The target was RidA from Micrococcales, an enamine deaminase of the YjgF/YER057c/UK114 family that clears reactive enamine intermediates. Its binding site combined one face of a helix with several neighbouring loops, and the binder was a nanobody of 119 residues.

Target sequence: MSAGVRRVPEESNGALSSSVTVIGETAYTTVIPLDAEGRLVEGITAQSEAVIDALEVDLAAVGAGLADIAHLTIYLRDLAEHRPAFNEVYARRFGDRVPVRCAVGVAELARPTMLVELTAIAAVPRG

Starting nanobody: EVQLLESGGGLVQPGGSLRLSCAASGRLASFHRIAWFRQAPGKERELVSEIVGLSKINYADSVKGRFTISRDNSKNTLYLQMNSLKPEDTAVYYCNAARYIGFDVLSYWGQGTLVTVSS

The predicted pose of the binder on its target:
Amino acid sequence: MSAGVRRVPEESNGALSSSVTVIGETAYTTVIPLDAEGRLVEGITAQSEAVIDALEVDLAAVGAGLADIAHLTIYLRDLAEHRPAFNEVYARRFGDRVPVRCAVGVAELARPTMLVELTAIAAVPRG
Amino acid sequence: EVQLLESGGGLVQPGGSLRLSCAASGRLASFHRIAWFRQAPGKERELVSEIVGLSKINYADSVKGRFTISRDNSKNTLYLQMNSLKPEDTAVYYCNAARYIGFDVLSYWGQGTLVTVSS
């Protein structure tokens, strides 16, 4: 266990990353668009829902929610094509309490059909 | 590690009701999927119902309208309300929780609770 970094889960169990890490009052997480079986969801609208669902779960593990996100980085394949559908889901899910955000078009993500990945930095409520 | 403990199984007549509980040692809201599965004698384990993310609920066709999944995050407990029970619902019922870490899955299972539906 590293001083100054809290991890969820506390041990990797062979995984190459944590679901969430916390330094002080700040949480860090990334999410990819998986379904209930851990497989990639198809299509940008469904993937947008899945990554925001995953964000909510990761943040809930440390007692936070979407409104606690301070900064959101949005990686999209084919930015011009996919940004409108992502933004539609995003606007509905975040409402009026939105983070600073950055949307970037990328050439590749981890899998050929993966269209979106999110990285978030969020405030953690004091325990 | 995370531990899951099912309870509430038993013997019940057709048409009856039972409520299953699954107590978790960790925060239920931190799992990307929590679910009830069942395994009848001589059959493969099958999904009964699940909560995906914080609120998306799915049911197997065979239980829709009769079973209701729910959770109480303050008690870290997952529930399955089973109404209008039929003999074919006889099975061991298992609680399952999964956390996704990138493409990796950490999955936890309870020991199961037996439900018998018989005259």
């Amino acid at each position: 266990m590293s001083a100054g970094v809290r991890r969820v889960p506390e041990e990797s169990n062979g995984a190459l990353s944590s679901s969430v890490t916390v330094i002080g009052e700040t949480a860090y997480t990334t999410v990819i668009p998986l379904d209930a079986e851990g497989r990639l969801v198809e299509g940008i609208t469904a993937q947008s829902e899945a990554v925001i669902d995953a964000l909510e779960v990761d943040l809930a593990a440390v007692g936070a929610g979407l409104a606690d996100i301070a900064h959101l980085t949005i990686y999209l394949r084919d930015l011009a094509e996919h940004r409108p559908a992502f933004n539609e889901v995003y606007a509905r899910r975040f409402g009026d309490r939105v983070p600073v955000r950055c949307a970037v078009g990328v050439a590749e993500l981890a899998r050929p059909t993966m269209l979106v990945e999110l990285t978030a930095i969020a405030a953690v409520p004091r325990g | 590690e995370v531990q899951l403990l099912e309870s509430g199984g038993g013997l019940v007549q057709p048409g009856g009701s039972l409520r299953l509980s699954c107590a978790a040692s960790g925060r239920l809201a931190s799992f990307h999927r929590i679910a009830w599965f069942r395994q009848a004698p001589g059959k493969e384990r099958e999904l009964v119902s699940e909560i995906v993310g914080l609120s998306k609920i799915n049911y197997a066709d065979s239980v829709k309208g009769r079973f209701t999944i729910s959770r109480d995050n303050s008690k870290n407990t997952l529930y399955l309300q089973m109404n209008s029970l039929k003999p074919e619902d006889t099975a061991v019922y298992y609680c399952n929780a999964a956390r996704y870490i990138g493409f990796d899955v950490l999955s936890y299972w309870g020991q199961g609770t037996l439900v018998t539906v018989s005259s």

Residues are numbered sequentially along each chain, without an antibody numbering scheme. All structures and all effects of sequence changes were inferred by computation, and none was measured.

In the starting model, the nanobody's CDR1 and CDR2 lay along the target's helix, from D53 to A61, where acidic side chains mingled with small hydrophobic ones. CDR3 reached the target's loop from P9 to S19, a second loop from I32 to L40, and A110 and R111. This design was the first lead, and each mutant was made from the current lead and compared with it.

The first mutant, S30G in CDR1, was predicted to favor binding. Serine had rested against the target's A61, whereas glycine only grazed V57 and A61. The binder's L106 gained contact with the target's P9, but R27 and Y100 lost hydrogen bonds to the target. These contacts did not explain the gain, though glycine's backbone freedom may have eased the loop. S30G was carried forward.

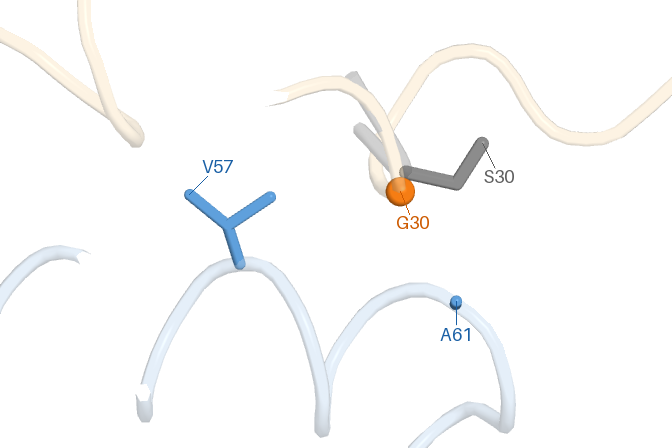
S30G beside the target's V57 and A61, with the old side chain in gray, the new in orange and target residues in blue. Throughout, dashed lines are the polar contacts of just the one model drawn; only those that persist from model to model count as bonds in the text.

With F31L and I34L in CDR1 and Y100R in CDR3, predicted binding fell. Position 31 still skimmed the target's V57, and position 34 made no lasting contact. Tyrosine 100 had lain against the target's A36 and G38 and hydrogen-bonded to the A36 backbone; arginine instead bonded to and leaned on L34. A flat ring may have suited this loop better, although no edit was tested alone.

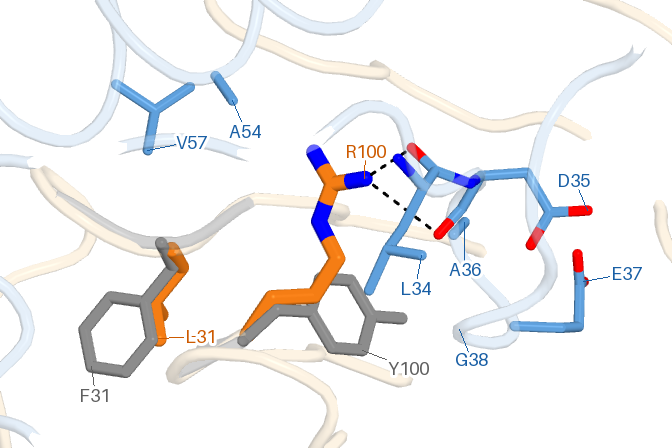
Y100R and F31L, with the target's L34 to G38, A54 and V57.

Computationally, the mutant carrying L28I, F31L and R33A in CDR1 bound far less well than the current lead. Position 28 stayed clear of the target, position 31 still brushed its V57, and position 33 lost a faint contact with its A36. Such small changes could not account for the drop, which may have arisen in the loop's own shape.

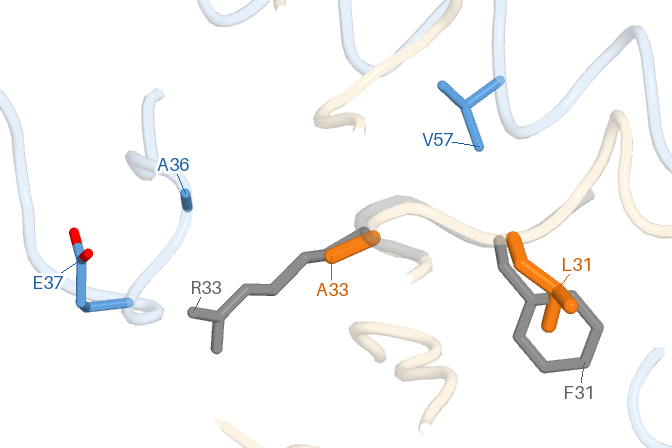
F31L and R33A near the target's A36, E37 and V57.

It seemed from the prediction that R33K left affinity about where it was. Arginine had just reached the target's A36, while lysine formed a salt bridge with E37. An exposed ion pair competes with water and may have offered little net gain. The lead kept its arginine.

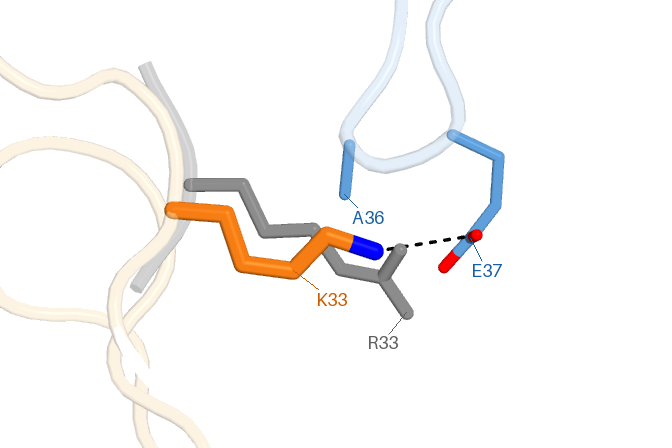
R33K beside the target's A36 and E37.

For predicted binding, R99F with F103L in CDR3 was highly detrimental. Arginine 99 had hovered by the target's V8, P9 and S19, and phenylalanine 103 had nestled against its I32, L34 and R111. The mutant could not be placed reliably, so its contacts were unknown. A smaller side chain on that largely hydrophobic patch was one possible cause.

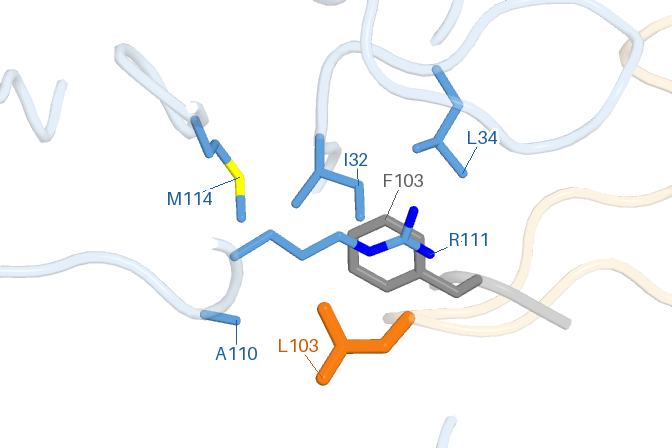
F103L with the target's I32, L34, A110, R111 and M114.

I101V in CDR3 had an essentially neutral influence on computed binding. The shorter valine kept the target's A15, S17 and S18 but gave up P9. Elsewhere the binder's Y100 regained two hydrogen bonds while D104 and L106 lost contacts, and these changes may have cancelled out. The edit was not retained.

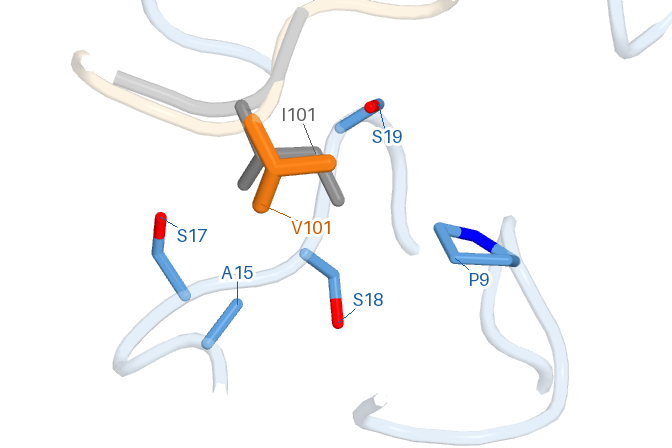
I101V against the target's P9, A15 and S17 to S19.

With F31V in place, modelled binding fell. Both side chains made only glancing contact with the target's V57, and contact with its P9 merely passed from the binder's L106 to R99. The interface offered no clear reason, but this single edit suggested that the aromatic ring helped to support CDR1.

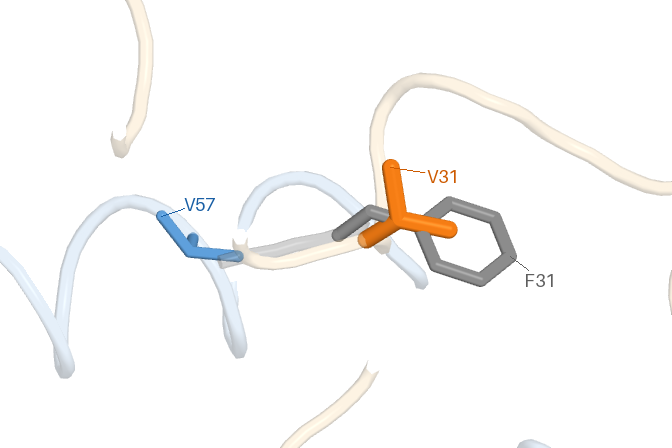
F31V next to the target's V57.

The mutant carrying I101L and F103W was computed to bind more favorably than the current lead. Leucine 101 retained the target's P9, A15 and S18 and exchanged S17 for S19. Tryptophan 103 kept I32, L34 and R111 and added A110 and M114, its broader ring plausibly covering more hydrophobic surface. The binder's Y100 also recovered hydrogen bonds to the target's S19 and D35, while losing some packing. Neither edit could be credited alone, and both entered the lead.

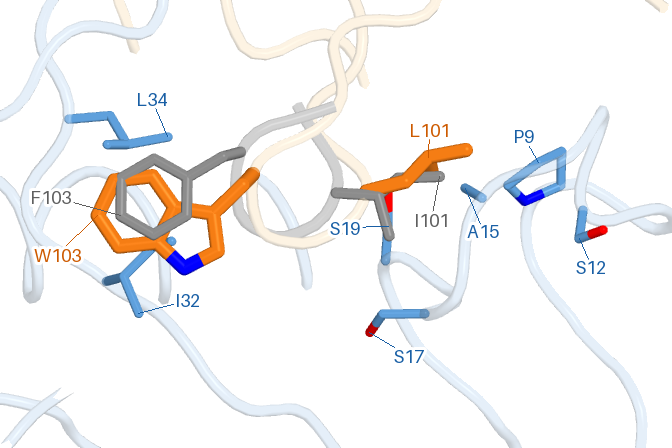
I101L and F103W, with the target's P9, S12, A15, S17, S19, I32 and L34.

A29V and F31Y in CDR1, with D104N in CDR3, appeared to leave predicted affinity much higher. The three positions kept their respective target partners, A60, V57 and A15. Elsewhere the binder's R33 settled on the target's A36 and paired with E37, the binder's E50 no longer sat close to that like charge, and R99 met the target's P9. Better charge matching may have helped, and D104N did remove a negative charge. Yet the same changes around E37 had occurred in the weaker mutant containing Y100R, so they were not a full explanation. All three edits were carried forward.

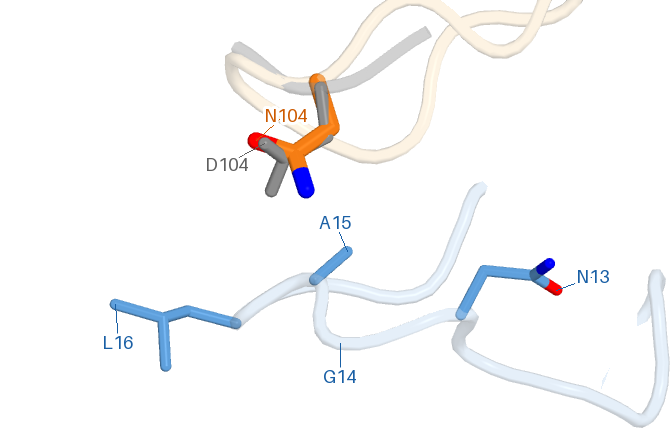
D104N beside the target's N13, G14, A15 and L16.

The combination of R33Y, K56W and V105W, one in each CDR, was severely detrimental to computed binding. In the lead, R33 and K56 had formed salt bridges with the target's E37 and D53, and V105 had sat against its A36. No dependable arrangement emerged for the mutant. Three bulky rings and two lost positive charges could have brought both crowding and poorer charge matching.

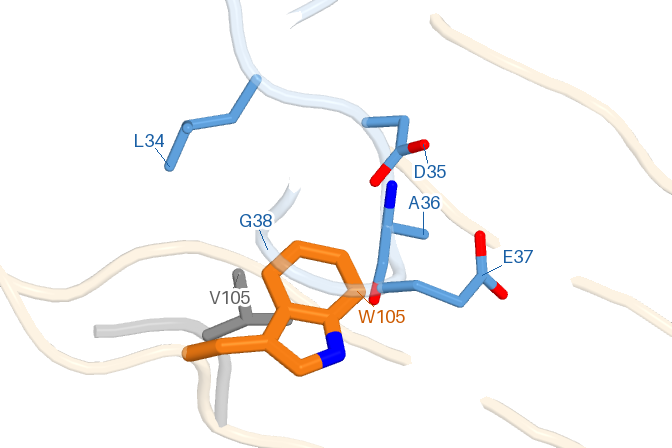
V105W, laid onto the current lead's pose, with the target's L34 to G38.

Y100E with L101V in CDR3 strongly disfavored binding in the model. Glutamate kept the backbone hydrogen bond to the target's S19 but lost all of tyrosine's contacts with L34, D35 and A36. Valine retained P9, S12 and A15 but fell short of S18 and S19. Since valine had been tolerated earlier, suspicion rested more on placing a carboxylate beside an acidic loop.

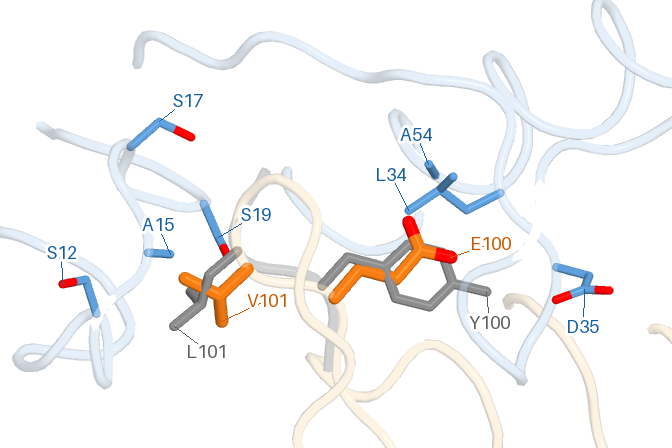
L101V and Y100E, with the target's S12, A15, S17, S19, L34, D35 and A54.

With G53T in CDR2, predicted binding fell sharply. Glycine had lain just within reach of the target's D53 and V57. Threonine pressed on that aspartate, the binder's K56 lost its salt bridge to it, and H32 and R33 lost packing. New contacts elsewhere did not compensate, suggesting that there was little room for a side chain here.

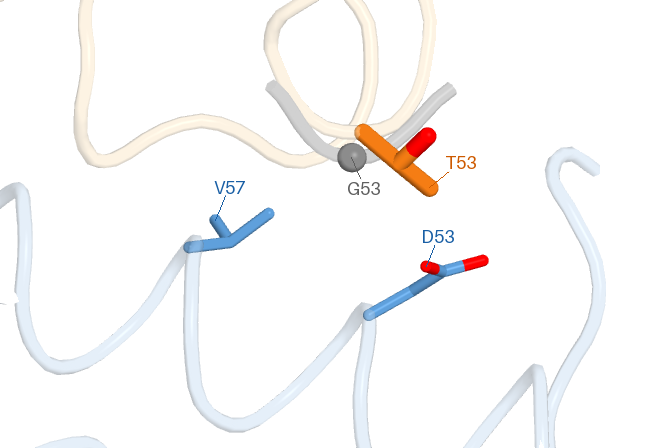
G53T beside the target's D53 and V57.

Computationally, the mutant with H32D in CDR1 and A98V and Y100F in CDR3 bound far worse than the current lead. Histidine 32 had hydrogen-bonded to the target's D58; aspartate set a like charge beside it and lost contact with A54. Phenylalanine 100 kept the target's L34 and D35 but neither hydrogen bond. Valine 98 gained contact with the target's A36 as the binder's V105 lost it. Repulsion and lost hydrogen bonds were both plausible causes.

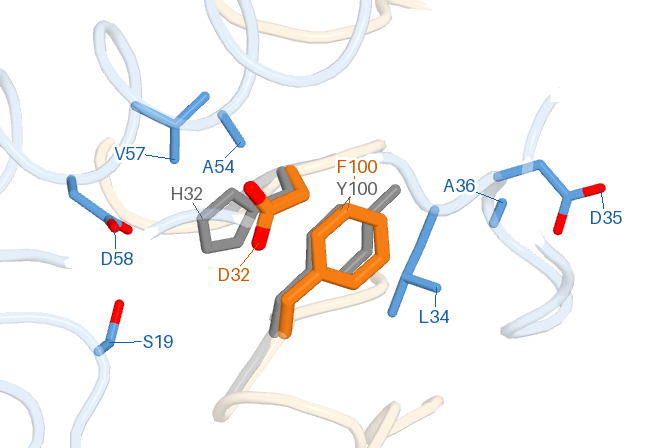
Y100F and H32D, with the target's S19, L34 to A36, A54, V57 and D58.

G53N and K56R in CDR2, with L106R in CDR3, seemed to leave modelled affinity much lower. Asparagine hydrogen-bonded to the target's D53, and arginine 56 preserved the salt bridge to it. Arginine 106 traded leucine's packing on the target's N13 for hydrogen bonds to the S12 and N13 backbone. Meanwhile the binder's Y100 lost packing on the target's D35 and A36. The added polar bonds perhaps failed to repay the loss of close fit and of glycine 53.

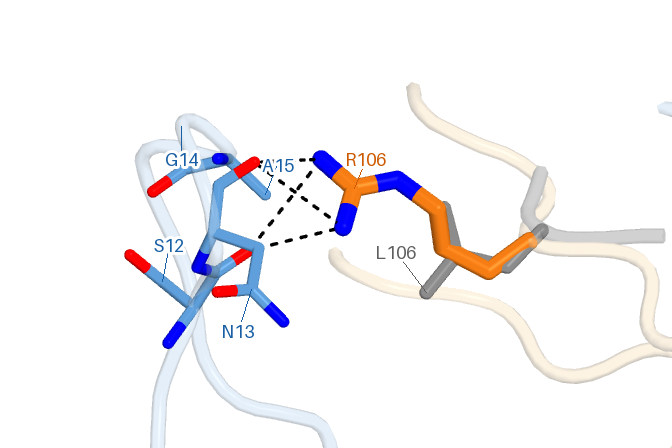
L106R with the target's S12, N13, G14 and A15.

For predicted binding, G53D and L54V in CDR2 with R99K in CDR3 were very damaging. Leucine 54 had covered the target's E56 and V57, and arginine 99 its P9, but the mutant yielded no trustworthy complex. An aspartate at the binder's position 53 would probably have faced the target's own D53, adding repulsion to crowding.

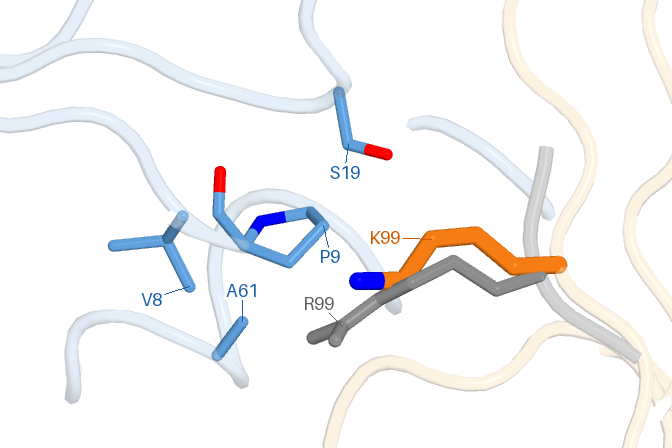
R99K, laid onto the current lead's pose, with the target's V8, P9, S19 and A61.

V105T in CDR3 was predicted to disfavor binding heavily. Valine had fitted against the target's A36, while threonine only skirted G38. The binder's Y100 and W103 also lost packing on the target's A36 and L40, respectively. Because threonine nearly matches valine in shape, the likely difficulty was a hydroxyl in place of a methyl at a nonpolar contact.

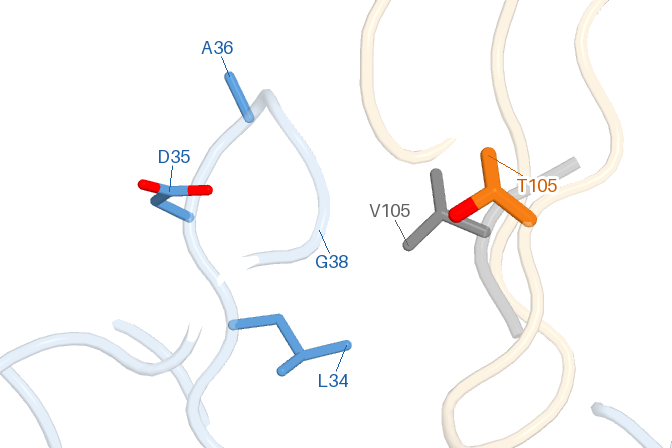
V105T beside the target's L34, D35, A36 and G38.

With Y31N in CDR1 and L101G and G102N in CDR3, computed binding dropped steeply, and the nanobody shifted on the target. Position 31 still grazed the target's V57, but glycine 101 surrendered leucine's whole footprint from P9 to S19. Asparagine 102 met the target's I32, which the binder's W103 lost. A new salt bridge from the binder's R99 to the target's D58 apparently could not offset the disrupted CDR3 packing.

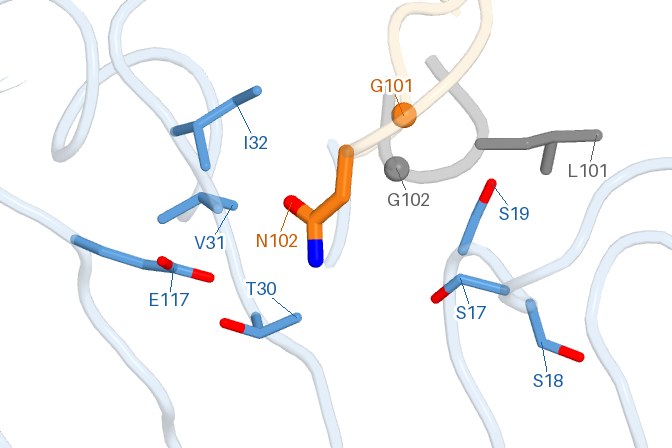
L101G and G102N, with the target's S17 to S19, T30 to I32 and E117.

The mutant carrying L54Q and K56T in CDR2 was computed to bind less favorably than the current lead. Glutamine kept the target's E56 but exchanged V57 for A60, and threonine, short and uncharged, could form no salt bridge with D53. Either loss could have loosened the hold on the helix.

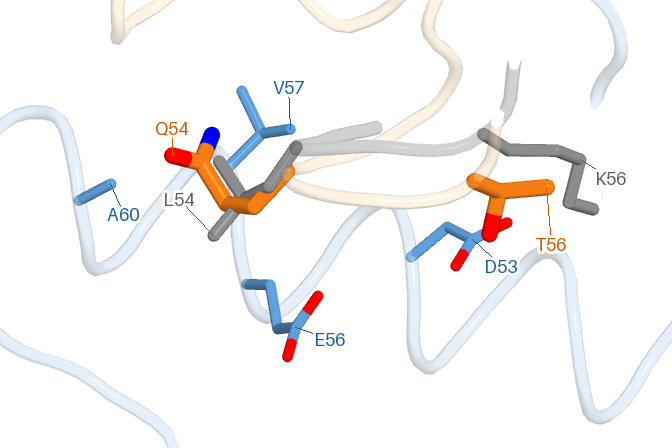
L54Q and K56T along the target's D53, E56, V57 and A60.

The best design overall therefore carried A29V, S30G, F31Y, I101L, F103W and D104N. It was predicted to bind far better than the starting nanobody, with a confidently modelled interface.

Final nanobody: EVQLLESGGGLVQPGGSLRLSCAASGRLVGYHRIAWFRQAPGKERELVSEIVGLSKINYADSVKGRFTISRDNSKNTLYLQMNSLKPEDTAVYYCNAARYLGWNVLSYWGQGTLVTVSS

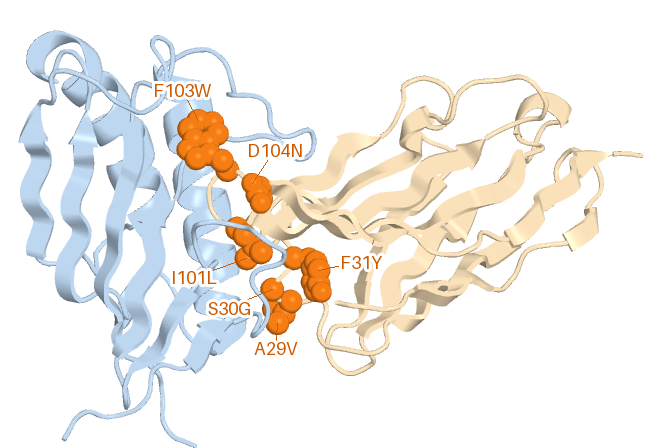
The whole final complex, with the target in pale blue, the binder in pale orange and side chains that differ from the start as orange spheres.

The predictions favored a binder whose CDR3 spread nonpolar surface across the target's loops. Tyrosine 100 lay along the target's L34 to A36, leucine 101 covered P9, S12, A15, S18 and S19, and tryptophan 103 spanned I32, L34, L40, A110, R111 and M114. Position 105 preferred valine to polar threonine against the target's A36. On the helix, the favored design set histidine 32 against the target's D58, leucine 54 against V57 and lysine 56 against D53, while arginine 33 met E37 in the nearby loop. Glycine at 30 and 53 and an aromatic ring at 31 were preferred despite scant direct contact, and valine 29 and asparagine 104 were supported only as part of a group.

The predictions argued against a side chain at binder position 53, added polarity at 105 and loss of the ring at 31. Less certainly, since these edits came in combinations, they also discouraged acidic residues facing the target's acids, stripping bulk from 101 or 103, and trading close packing for extra polar bonds.